Engineer: The target is bacterial 2-polyprenyl-6-hydroxyphenyl methylase/3-demethylubiquinone-9 3-methyltransferase: MNANTQQAEARMPRRSLVSHLRGLIYDHTFAKLTIDWYRAVLERLPAGAVVLDVGIGTGGAVAANAALIRRKALQILGIDIDPDYVTRCRQALERAGLSEQVEVRLESVYDHQGGPYDAVYFSGSFMLLPDPVTALAHVLSLLKPEGRVYFTQTFHERRSPLAEKIKPMLHKVTTIHFGQVTYWDDFRRVAEAAGAEVVDNVVLGRMRNATFRLIEVKPRGSA

The starting minibinder is: GYTLEELERILVKAIYNEESYEELREFLKKQGLDEYRQKVAFEGVDEYKKVMKENPNESLEFREDEAENLIEFVRIIIESAKADS

Folding the sequences together gives this model.
């Protein structure tokens, strides 16, 4: 047995890697994480807040937070470009008793007109956008004076050229939308280019080379 | 079924030794992957090896981070096959 090969294989942190995978990919775990992420954003909002949810998806996360939404009297408009997601979302909202507080439209953020909003929330959707600067600049213009934009998403902490190459390949075998790899410096540059100021950056969870974060931004120069 | 430890072991063997590709192929077949999903999984293994070759002076941390990404990639492919069955 080659000593170099044996040492390299022994130094692979198998136990650490299994723990990270169990924390991130543990059966339906991503859906559970998005429920907690959604709750963390909603908890920041004032009672009666008017909210745009960009990329609301199939509605699992919003439906799971029905009690909080009712308790805070939130009014939520969700948009998504996937017609199957919109159909499933409406069904989930009906089952959760949210039809009077949450509406869903088949609509692109780029074409969206509405507001003014207390909050705009990119609920795991920002890293999917082809032109994030334009999308963010647009929704900033839809905010009330004290309004904020919120993001929950994954960031890679260190350079990962493999992830950049293989994550797009997943479209070959699944219809689940996996976003682009995001690094914090690139996100910050996009926010700045869109005219936003980052006001909070909270780590909600951690893996080996990834964090899940809640990001809050406001228009530059606003309160 | 399978365990994540089992998947990790098989993938680690494959990234260091092409002779272990047949063991990986047999494992993927056992999990129910069609030939196309198997091909995509092996493309991931080959891409890992290419990245290591293109970045020979990177740290152990870099190699371990990328191995985690490969394992996650293959796991997602396996789970996609179960959702279709």

All structures and binding effects here are computed predictions rather than measurements.

The first round changes binder glutamate 66 to lysine. The glutamate hydrogen-bonds to target Ser160 and the Leu162 backbone. Would this disrupt binding?

Analyst: Yes, predicted binding is severely disrupted, and no reliable pose emerges. Lysine probably fails because it cannot accept hydrogen bonds as a carboxylate does.

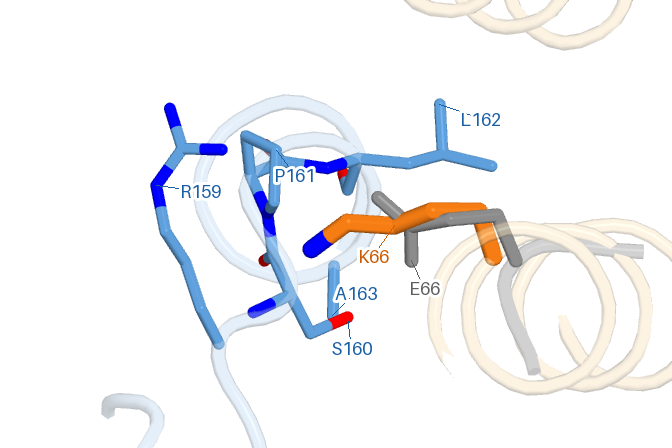
Glutamate 66 to lysine, overlaid on the earlier pose near target Ser160 and Leu162, with the old side chain gray, the new orange and target residues blue. In every panel, a dashed line is a polar contact in that particular model; the text goes by what most predictions agree on, which may be fewer bonds.

Engineer: Do glutamate 54 to serine, glutamate 58 to phenylalanine and glutamate 72 to lysine help or hurt? The first two form salt bridges with target Lys165 and Arg159, respectively; the third touches Ile25.

Analyst: They hurt predicted binding. The pose shifts and both bridges vanish, while binder Lys72 hydrogen-bonds to the target's Phe178 backbone. Lost charge pairing may contribute, but no replacement is isolated.

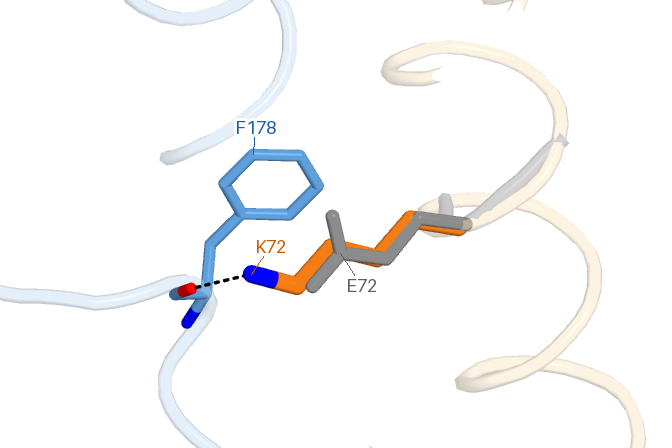
Glutamate 72 to lysine near target Phe178, with the old binder overlaid on the new pose.

Engineer: Binder Glu64 touches target Pro13 and pairs with Arg208. Will glutamate 64 to asparagine let the binder engage more strongly?

Analyst: No, about as strongly in the model. The pose shifts, Asn64 grazes target Met12 and Arg208, and binder Glu5 gains a possibly compensating salt bridge to target Arg15. We keep the starting sequence.

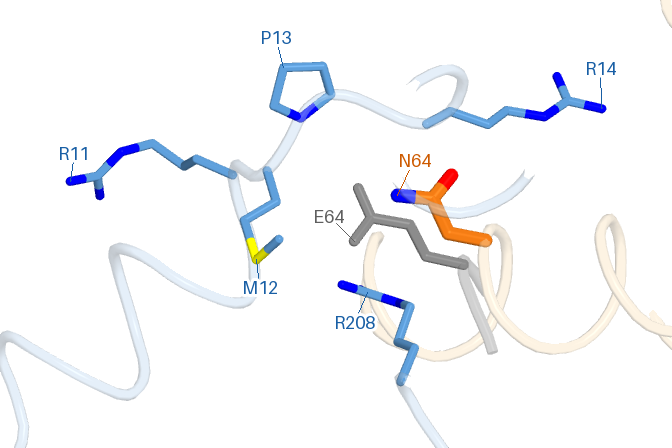
Glutamate 64 to asparagine near target Met12, Pro13 and Arg208.

Engineer: Which way does affinity move with glutamine 31 to asparagine, glutamate 35 to lysine and asparagine 69 to serine? Only Asn69 has steady contacts, hydrogen-bonding to target Ser160 and touching Ala163.

Analyst: Sharply downward, by prediction. The binder cannot be placed reliably. Serine may be too short to reach Ser160, though the other replacements could matter too.

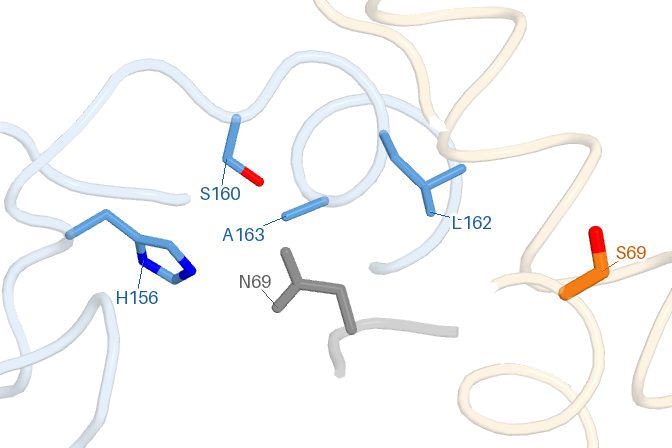
Asparagine 69 to serine, overlaid on the earlier pose near target Ser160 and Ala163.

Engineer: True or false: asparagine 69 to aspartate, altering that same partner of target Ser160, would favor binding.

Analyst: True, predicted binding improves, and this becomes the parent sequence. Asp69 keeps the Ser160 hydrogen bond and adds one to target His156, while binder Glu68 gains one to the target's Arg208 backbone. A charged acceptor seems to suit this polar spot.

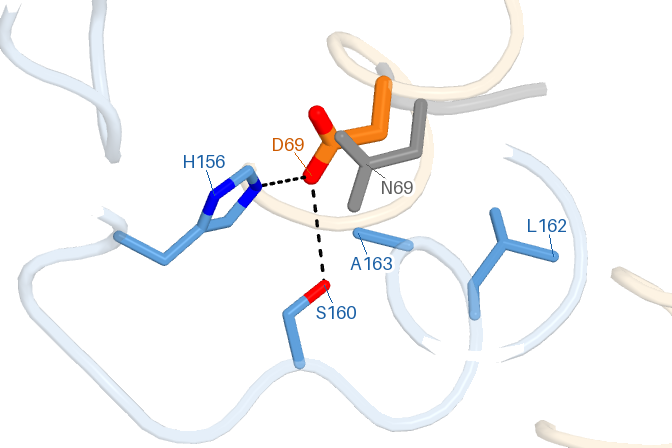
Asparagine 69 to aspartate near target His156 and Ser160.

Engineer: Binder Phe73 rests against target Ile166, Met169 and Leu170. Where does phenylalanine 73 to histidine land relative to the parent sequence?

Analyst: On par in predicted binding, so it is not kept. Histidine touches the same residues, suggesting that a smaller, more polar ring can cover this patch.

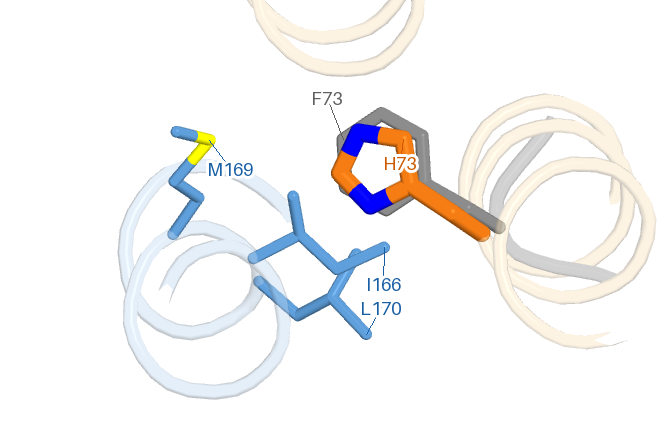
Phenylalanine 73 to histidine near target Ile166, Met169 and Leu170.

Engineer: Would valine 12 to serine, leucine 60 to aspartate and glutamate 66 to lysine disrupt binding? Val12 touches target Met12 and Pro13, Leu60 grazes target Arg14, and Glu66 bonds to target Ser160 and Leu162.

Analyst: Yes, predicted binding falls drastically, leaving no dependable pose. Lys66 was very damaging alone, so it may suffice to explain this.

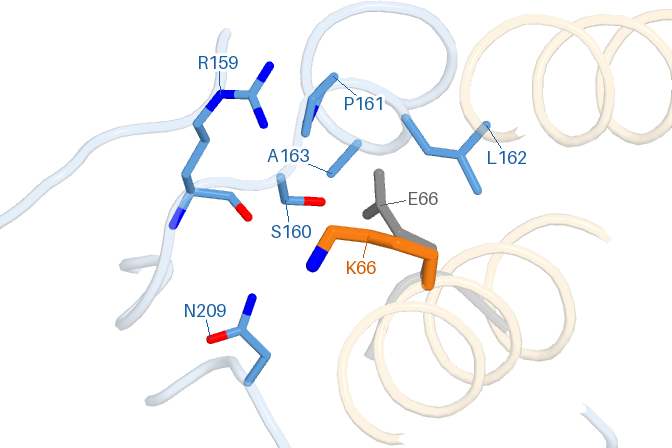
Glutamate 66 to lysine, overlaid on the earlier pose near target Ser160, Pro161 and Leu162.

Engineer: Do tyrosine 16 to leucine, arginine 63 to tryptophan and isoleucine 71 to valine help or hurt? In the parent sequence, Tyr16 touches target Arg11, Arg63 sits near that same positive charge, and Ile71 has no steady contact.

Analyst: They hurt, the model predicts. Leu16 meets target Arg14 and Leu17, Trp63 brushes target Leu17, and Val71 reaches target Leu21. These contacts don't readily explain the decline.

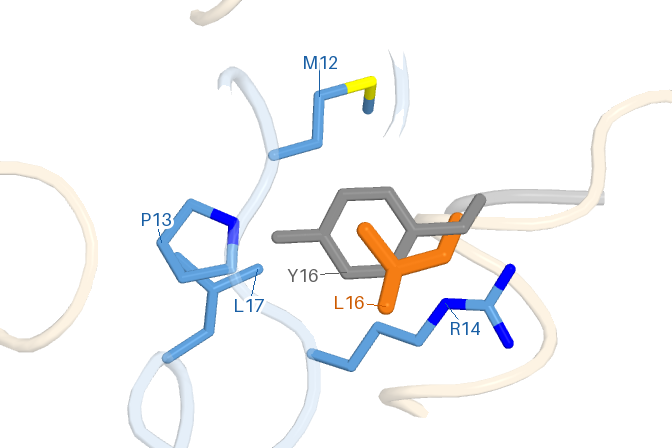
Tyrosine 16 to leucine near target Arg14 and Leu17, with the old binder overlaid on the new pose.

Engineer: Will valine 12 to isoleucine, glutamate 61 to glycine and isoleucine 76 to tryptophan strengthen engagement? Val12 touches target Met12 and Pro13, Glu61 pairs with target Arg158, and Ile76 meets target Leu170 and Phe178.

Analyst: No, expected strength is about the same, and the parent sequence stays. Ile12 and Gly61 hardly reach the target, while Trp76 adds target Thr29 and Phe30. Extra packing may offset the lost salt bridge.

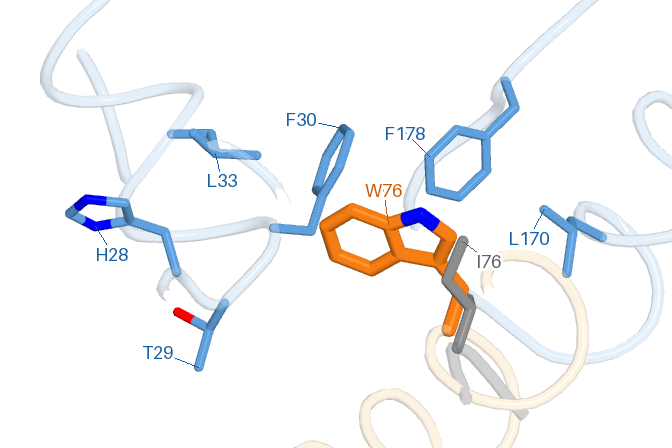
Isoleucine 76 to tryptophan near target Thr29, Phe30, Leu170 and Phe178.

Engineer: Which direction does affinity move with glutamate 5 to tyrosine, phenylalanine 62 to valine and isoleucine 77 to lysine? Glu5 pairs with target Arg22; the others touch target Pro161 and Val173, respectively.

Analyst: Steeply downward in the prediction, with no trustworthy pose. Shrinking one nonpolar contact, charging another and removing a salt bridge could each contribute.

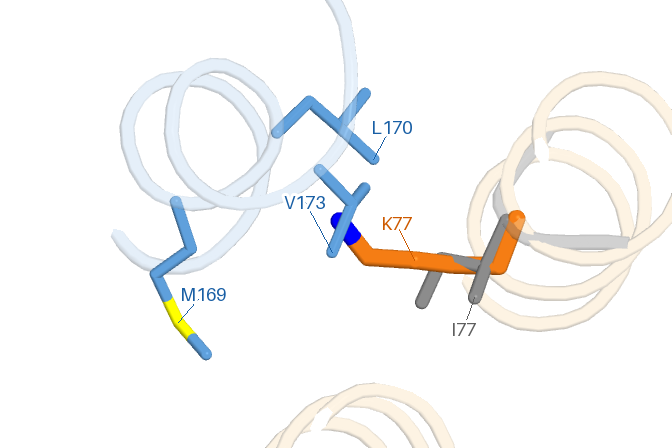
Isoleucine 77 to lysine, overlaid on the earlier pose near target Leu170 and Val173.

Engineer: Binder Asp69 hydrogen-bonds to target His156 and Ser160. True or false: aspartate 69 to leucine would favor binding.

Analyst: False; it is predicted to disfavor binding heavily. The pose shifts, Leu69 meets target Phe178, and binder Glu43 loses its bridge to target Lys172. Leucine's side chain cannot hydrogen-bond, which likely removes an anchor.

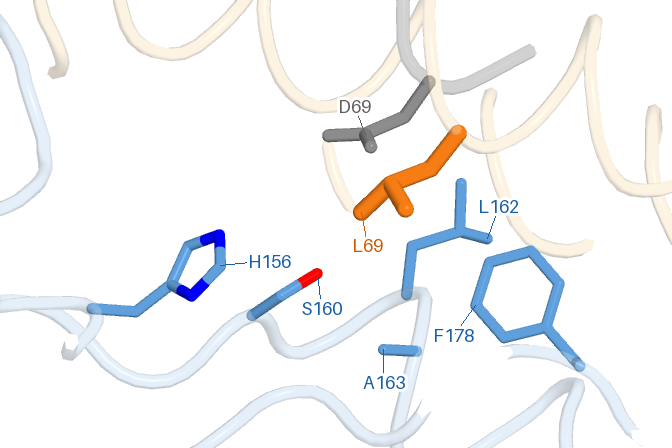
Aspartate 69 to leucine near target His156, Ser160 and Phe178.

Engineer: Binder Glu61 forms a salt bridge with target Arg158. Where does glutamate 61 to tyrosine land against the parent sequence?

Analyst: Far below it in predicted binding. Tyr61 lies against target Arg208 in a shifted pose, and binder Asp65 also loses its Arg158 bridge. Since glycine was tolerated here alongside other replacements, tyrosine's bulk may matter more than the missing charge.

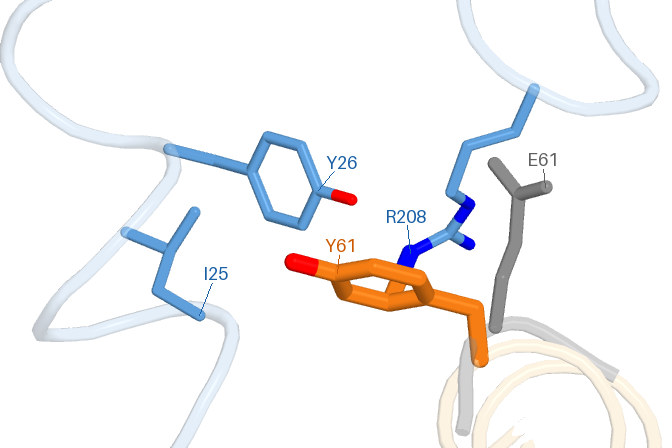
Glutamate 61 to tyrosine near target Arg208, with the old binder overlaid on the new pose.

Engineer: Binder Glu64 now touches target Pro13, bonds to the Arg14 backbone and pairs with Arg208. Would glutamate 64 to leucine disrupt binding?

Analyst: No, modelled binding looks undisturbed, though leucine is not carried forward. It nestles against target Leu17, His20, Leu21 and Arg208, apparently trading polar bonds for comparable packing.

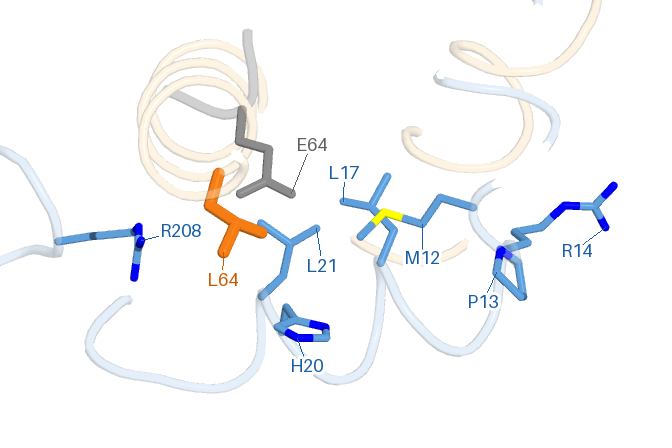
Glutamate 64 to leucine near target Leu17, His20, Leu21 and Arg208.

Engineer: The binder's terminal serine has no steady target contact. Does serine 85 to glutamine help or hurt?

Analyst: Neither, by prediction, so serine stays. Glutamine also finds no lasting partner, probably being too far away.

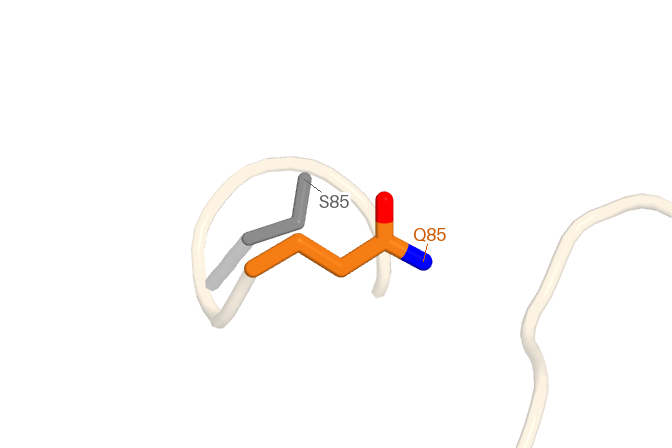
Serine 85 to glutamine, with no target residue close enough to draw.

Engineer: Will glutamate 72 to phenylalanine, phenylalanine 73 to histidine and serine 80 to alanine let the binder engage more strongly? Glu72 touches target Met207, Phe73 covers target Ile166, Met169 and Leu170, and Ser80 hydrogen-bonds to the target's Val173 backbone.

Analyst: Yes, more strongly in the prediction, and all three are kept. Phe72 contacts target Phe30, Phe178 and Met207, His73 retains the old ring's partners, and Ala80 touches target Thr174. His73 alone was neutral, so aromatic packing at 72 is a plausible contributor, but it cannot be separated from Ala80 or a joint effect.

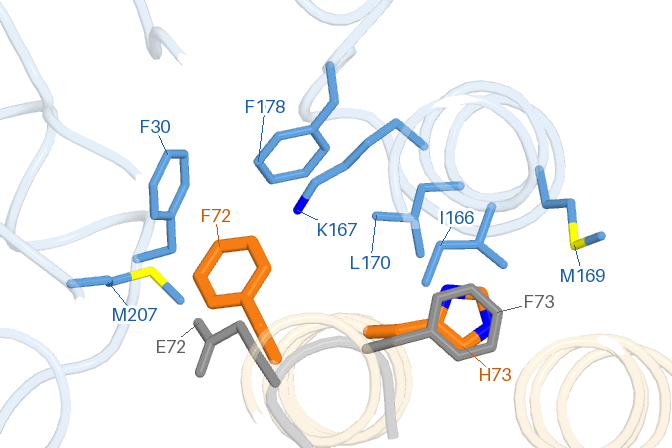
Glutamate 72 to phenylalanine and phenylalanine 73 to histidine near target Phe30, Ile166, Leu170, Phe178 and Met207.

Engineer: Which design is best overall?

Analyst: The one carrying Asp69, Phe72, His73 and Ala80, predicted to bind far better than the start: GYTLEELERILVKAIYNEESYEELREFLKKQGLDEYRQKVAFEGVDEYKKVMKENPNESLEFREDEAEDLIFHVRIIIEAAKADS

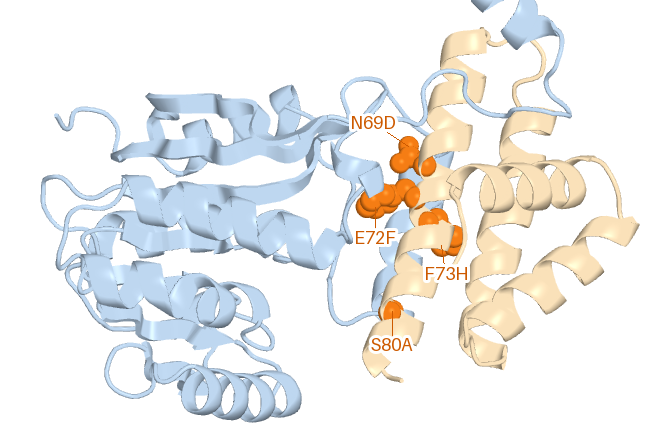
The final complex, with the target pale blue, the binder pale orange and side chains changed from the start as orange spheres.

Engineer: What does this target want from a binder?

Analyst: The predictions favor a fourth helix with an acidic stretch followed by a largely nonpolar one. Binder Glu66 bonds to target Ser160 and the Leu162 backbone, while binder Asp69 ends up engaging target His156 and Lys167. Binder Glu61 and Asp65 pair with target Arg158.

Further along, the favored design has rings at 72 and 73 and nonpolar side chains at 76, 77 and 80, covering the target surface around Phe30, Leu170, Val173 and Phe178, though that evidence comes mostly from combined replacements. Binder positions 64 and 85 look tolerant. The predictions argue against lysine at 66, leucine at 69 and tyrosine at 61.